The surface this nanobody covers is mostly helical: one face of the target's N-terminal helix, the loop after it and part of the next helix. The target is a Fur family transcriptional regulator from Mycobacteriaceae, or possibly one domain of it. All structures and binding effects here are computed rather than measured, and may be mistaken.

Target sequence: MLRQTLLSYLADARRSLTTAQLREHTEEHFRQPIVIETVYRSLTVLGRRGDVKRRNTSGRHTHWVRSSEARLGRK

Starting nanobody: QLQLVESGGGLVQAGGSMRLSCAASRNIQYYPMGWHRQAPGKQRELVAKIWFDNTNYADSVKGRFTISRDNTKNTVYLQMNSLKVEDTAVYYCAAEILLPKRTYWGQGTQVTVSS

Predicted structure:
Amino acid sequence: MLRQTLLSYLADARRSLTTAQLREHTEEHFRQPIVIETVYRSLTVLGRRGDVKRRNTSGRHTHWVRSSEARLGRK
Amino acid sequence: QLQLVESGGGLVQAGGSMRLSCAASRNIQYYPMGWHRQAPGKQRELVAKIWFDNTNYADSVKGRFTISRDNTKNTVYLQMNSLKVEDTAVYYCAAEILLPKRTYWGQGTQVTVSS
Repeated sequence: MLRQTLLSYLADARRSLTTAQLREHTEEHFRQPIVIETVYRSLTVLGRRGDVKRRNTSGRHTHWVRSSEARLGRK
Repeated sequence: QLQLVESGGGLVQAGGSMRLSCAASRNIQYYPMGWHRQAPGKQRELVAKIWFDNTNYADSVKGRFTISRDNTKNTVYLQMNSLKVEDTAVYYCAAEILLPKRTYWGQGTQVTVSS
């Protein structure tokens, strides 16, 4: 459920979110505390699968973005 | 914007089968997708929901209805078997966007089950 929920938050490939923002959304969704390390590990798994990627921004925090769907834009 | 178009409804005799289709204008693989129905004088109710490999059914349709999807066609299906007169309703396809939170609905397709 956590990985599926994270993918739905990142379904729009134009949107990027930090790990902290994703944690906040998942806590609101499941109505229970979720530690940031659990969210980070789930995002790392999704990254190894090619579903999401890290994006450098002007901030200090990792931003996550979905890889393009249908393999057309997967990098 | 996500557009949903249902098809496959019509008239069917009790005991019969029918398959509904919901064509989406964009990739739906990440979104919860569902079928709802509304009978005359009743509130709209969830019939079936699919999200990745997870499915959920209303008790009244378990064992008779099957939700499925084909992500290569951006299409969700509802296979309806052993139809009953009480299954008569307008059937709506829905897609749930989680961020920002919003539900998109199709226009509906009428299913009429005659005895």

Numbering is sequential along each chain, with no antibody scheme. Every substitution is made in the binder, on the running best, which is initially the starting nanobody.

## Step 1: N27S, Y30R, F52L, L99I

In CDR1, N27 has no lasting contact, while Y30 lies against target L7, A11 and R66 and makes a backbone hydrogen bond to S8. F52 in CDR2 covers target Q4 and L7, and L99 in CDR3 meets target Y9, R15 and H25. The binder with these substitutions should bind less avidly than the running best. It cannot be placed reliably, perhaps because two aromatic rings leave the helix.

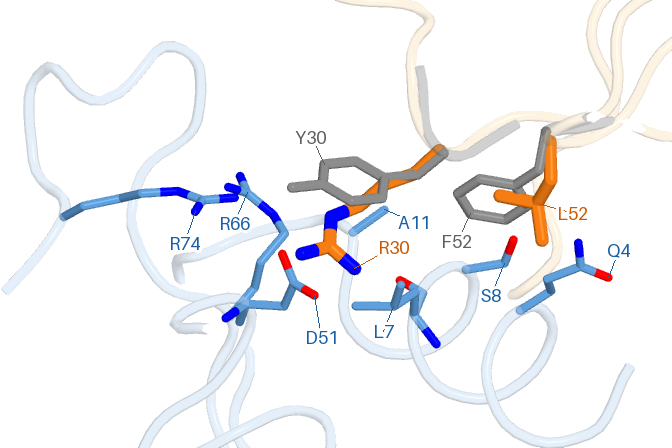
Y30R and F52L laid onto the earlier pose near target Q4, L7, A11 and R66, with old side chains gray, new ones orange and target residues blue. Here and below, any dashes link polar atoms that lie close in one sampled model; the description keeps to bonds found in a majority of the models.

## Step 2: N27T, W51Y

N27 is free of the target, whereas W51 in CDR2 spans target M1, Q4 and T5 and hydrogen-bonds to S8. If we introduce this pair, we expect looser binding. No dependable pose emerges; tyrosine may be unable to reproduce the indole's contacts.

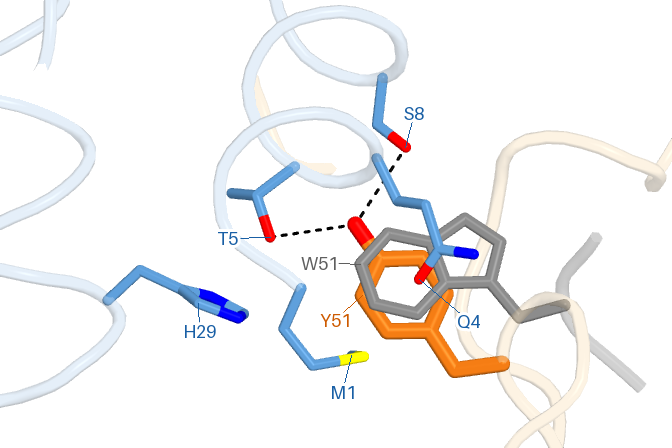
W51Y beside target M1, Q4, T5 and S8.

## Step 3: W51L, D53E, I97R, P100Y

W51 sits at the start of the target helix, and D53 grazes target Q4. In CDR3, I97 has no stable partner and P100 brushes target R15. Applied together, these substitutions are predicted to favor binding, and all are carried forward.

L51 rests on target Q4 and S8, and E53 hydrogen-bonds to that Q4. Target D12 gains a salt bridge from R97 and a hydrogen bond to its backbone from Y100. These polar links plausibly help, though no single substitution can be credited.

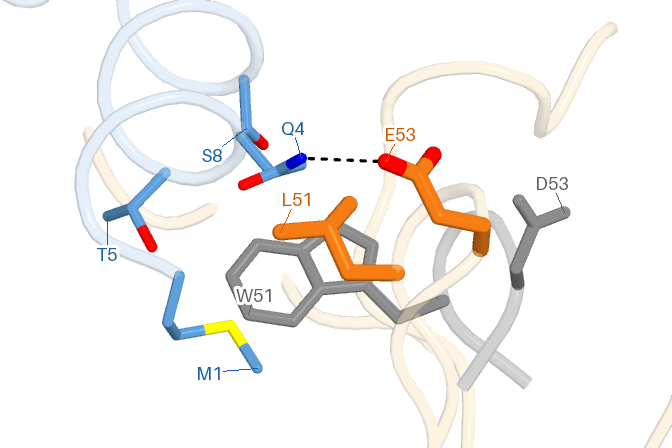
W51L and D53E beside target M1, Q4, T5 and S8.

## Step 4: R102E

R102 in CDR3 makes no persistent contact. Once R102E is introduced, the modelled interaction strengthens, and we keep it. The glutamate finds no partner either. Elsewhere, L99 reaches target L17, R97 nears the like-charged target R14, and both lose packing against target D12. These shifts do not clearly explain the gain.

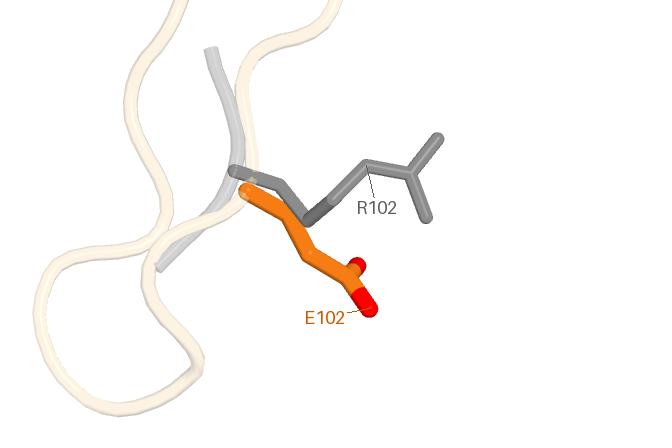
R102E, with no target residue close enough to draw.

## Step 5: E53D, Y100H

E53 hydrogen-bonds to target Q4, and Y100 leans on target D12. The computed guess is that this pair weakens binding. H100 adds a hydrogen bond to target D12, but D53 scarcely reaches target Q4. Aspartate is one methylene shorter than glutamate, and the lost reach may outweigh the new bond.

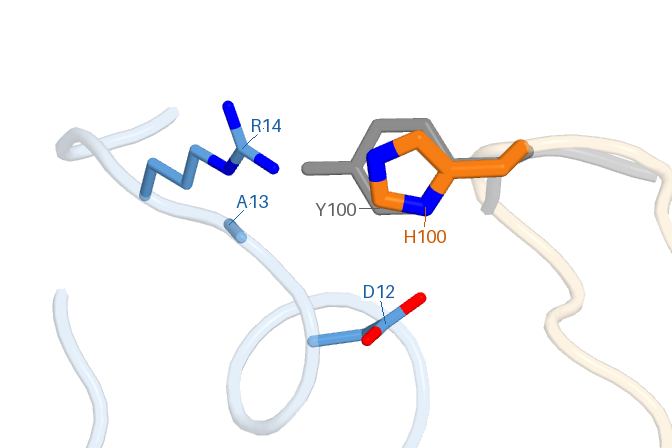
Y100H beside target D12, A13 and R14.

## Step 6: Y31S, N54S, Y100H, K101G

Y31 and Y100 now both touch target D12. N54 meets target M1 and hydrogen-bonds to Q4, while K101 forms a salt bridge with target E28. Note that this set greatly weakens predicted affinity. The pose is unresolved. Glycine cannot make the salt bridge, which is one possible cause among several.

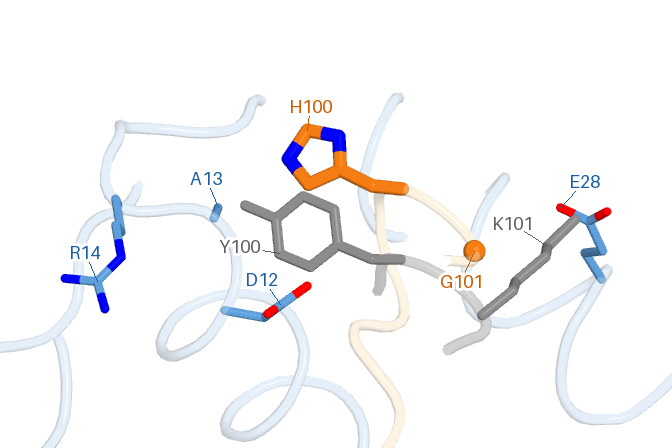
Y100H and K101G with target D12, A13, R14 and E28.

## Step 7: Y30H, E53D

Y30 contacts target L7, S8, A11 and R66, and E53 bonds to target Q4. The binder with this pair should bind less avidly than the running best. H30 retains those contacts and adds a hydrogen bond to target R66, while D53 again loses its bond. Suspicion falls on E53D, shared with step 5, although neither step isolates it.

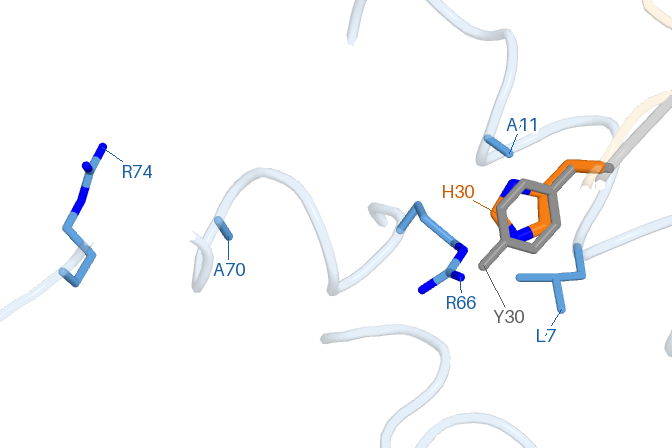
Y30H beside target L7, A11 and R66.

## Step 8: I28T, P32L

In CDR1, I28 has no regular contact and P32 only skims target S8. If we introduce both substitutions, we see tighter predicted binding, so they join the running best. Neither new residue holds the target, but the pose shifts: F52 gains target S8, N54 settles against target Q4, and Y30 leaves target L7. The benefit may be indirect, through a change in loop shape.

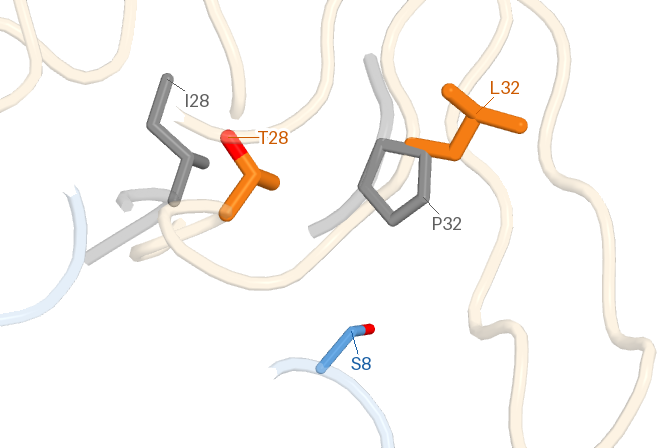
P32L and I28T with target S8.

## Step 9: L51D, L98V

L51 covers target Q4 and S8, while L98 nestles among target T5, Y9 and H29. Applied to the running best, the pair strongly disfavors binding in the prediction, and no trustworthy pose remains. Burying a carboxylate is generally costly, and valine may be too short to span both helices; either could be responsible.

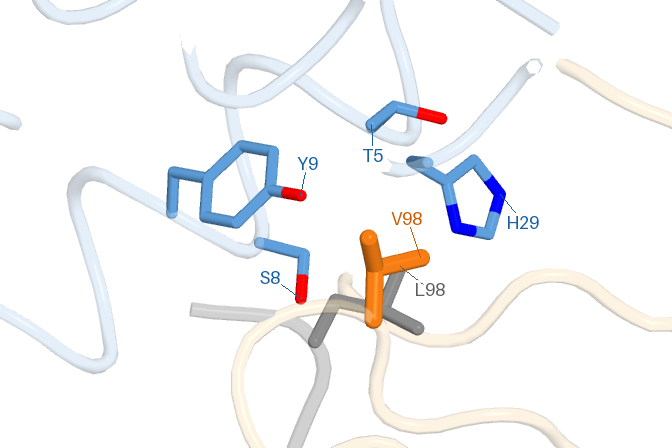
L98V among target T5, S8, Y9 and H29.

## Step 10: Y30K, F52T

Y30 now rests on target A11 and D12, keeping its backbone hydrogen bond to S8. F52 lies across target Q4, L7 and S8. Once both are replaced, the computed interaction weakens sharply. The binder has no reliable placement, which suggests, as in step 1, that at least one ring supplies important packing.

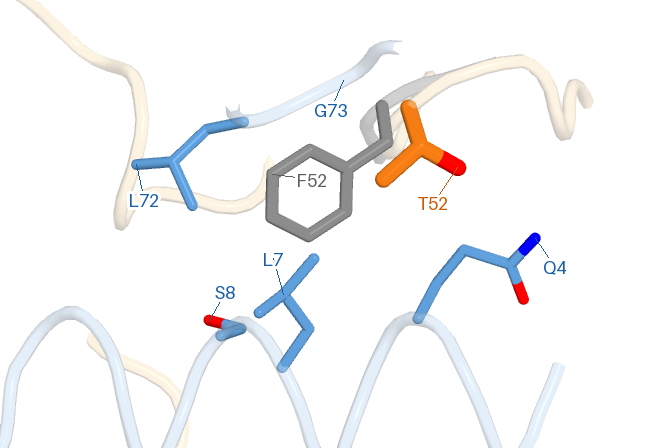
F52T laid onto the earlier pose near target Q4, L7 and S8.

## Step 11: Y30S, L98Q

Y30 engages target S8, A11 and D12, and L98 sits against target T5, Y9 and H29. The prediction is that this pair weakens binding severely. Without a credible pose, we can only infer that these polar replacements give up useful hydrophobic surface.

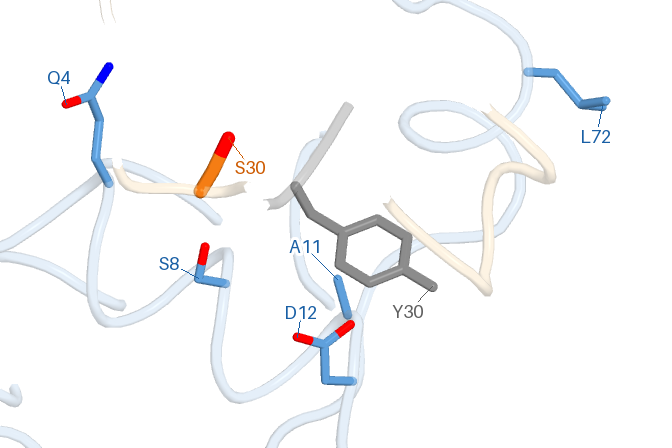
Y30S near target S8, A11 and D12.

## Step 12: Q29E

Q29 in CDR1 has no consistent partner. Note that Q29E leaves predicted affinity about as it is, so the running best stays. E29 does form a salt bridge with target R66, but the cost of shedding water may cancel the attraction.

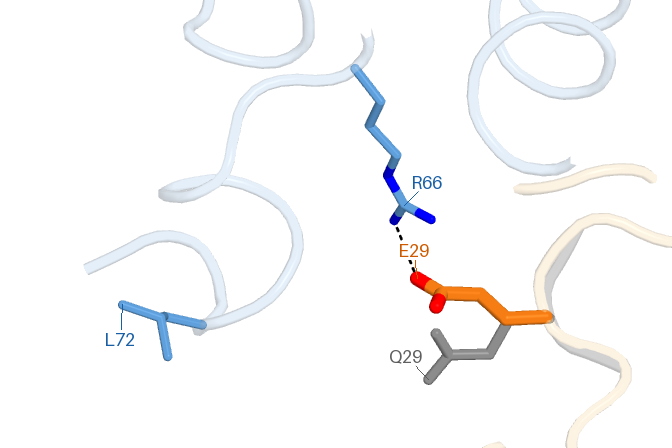
Q29E with target R66 and L72.

## Step 13: L51F

L51 lies on target Q4 and S8. The binder with L51F should bind far less avidly than the running best. F51 additionally reaches target M1 and T5, yet F52, N54 and L98 lose their packing against target S8, Q4 and T5, respectively. The larger ring seems to gain contacts at its neighbors' expense.

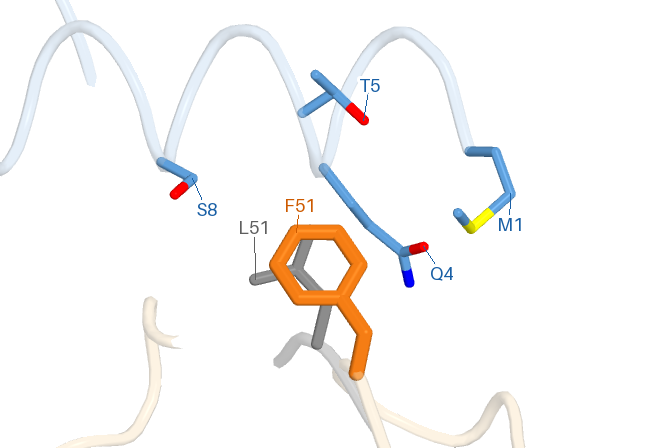
L51F beside target M1, Q4, T5 and S8.

## Step 14: Q29E, Y31M

Neither Q29 nor Y31 holds the target in the current pose. If we introduce this pair, we expect tighter binding, and both are carried forward. E29 only brushes target R66 and R71, and M31 has no lasting contact. Since Q29E alone is about neutral, Y31M probably matters, by itself or with E29. The contacts do not show why.

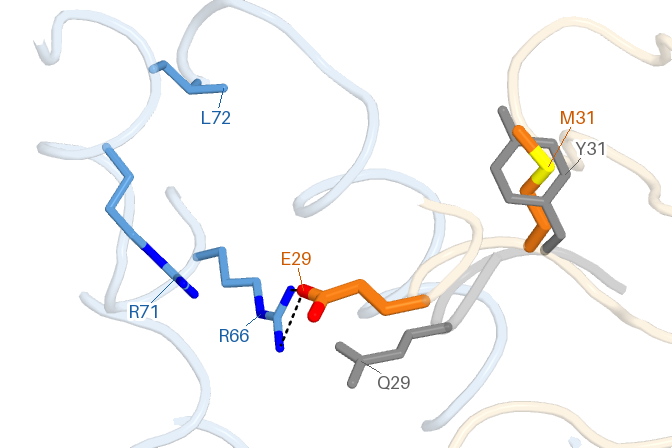
Q29E and Y31M with target R66, R71 and L72.

## Step 15: R97N

R97 forms a salt bridge with target D12. Applied to the running best, R97N is predicted to disfavor binding heavily, and the pose becomes uncertain. Asparagine has neither the charge nor the reach of arginine, so this lone substitution points to the salt bridge as an anchor.

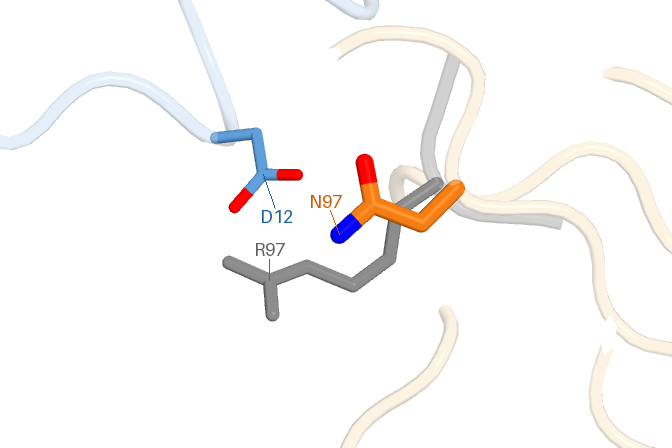
R97N laid onto the earlier pose beside target D12.

## Step 16: L51H

L51 again starts against target Q4 and S8. Once L51H is introduced, the modelled interaction weakens greatly. H51 touches target Q4 and hydrogen-bonds to S8, but F52 and N54 lose the same packing as in step 13. A rigid ring, polar or not, apparently fits here less well than leucine.

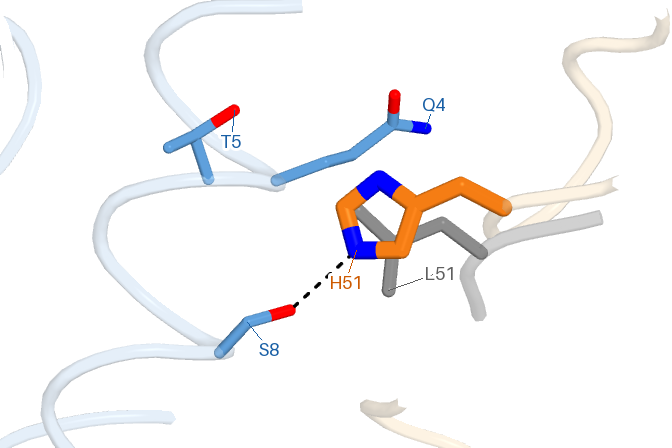
L51H beside target Q4, T5 and S8.

## What this surface asks of a binder

The overall best is the design from step 14, predicted to bind far better than the start and with a confidently modelled interface. It carries I28T, Q29E, Y31M, P32L, W51L, D53E, I97R, P100Y and R102E.

Final nanobody: QLQLVESGGGLVQAGGSMRLSCAASRNTEYMLMGWHRQAPGKQRELVAKILFENTNYADSVKGRFTISRDNTKNTVYLQMNSLKVEDTAVYYCAAERLLYKETYWGQGTQVTVSS

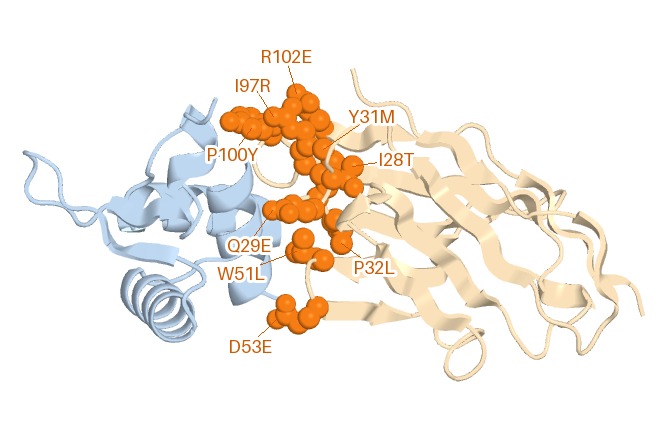
The final complex, with the target pale blue, the binder pale orange and side chains that differ from the start as orange spheres.

The predictions most clearly favor leucine at binder position 51, against target Q4 and S8, and arginine at binder position 97, paired with target D12. Single substitutions support both.

With less certainty, because they are changed in groups, the predictions favor aromatic Y30 and F52 along the first target helix, and hydrophobic L98 and L99 around target Y9. Around these, E53 has the length to bond with target Q4, N54 lies beside it, Y100 covers target D12, and K101 supplies a positive charge for target E28. Binder positions without steady contact, in CDR1 and at 102, are also worth varying.

The predictions argue against rings at binder position 51, losing the long cationic side chain at 97, and shrinking the hydrophobic contacts or making them polar. An added hydrogen bond or salt bridge is not enough by itself, so judge it alongside what the neighboring residues lose.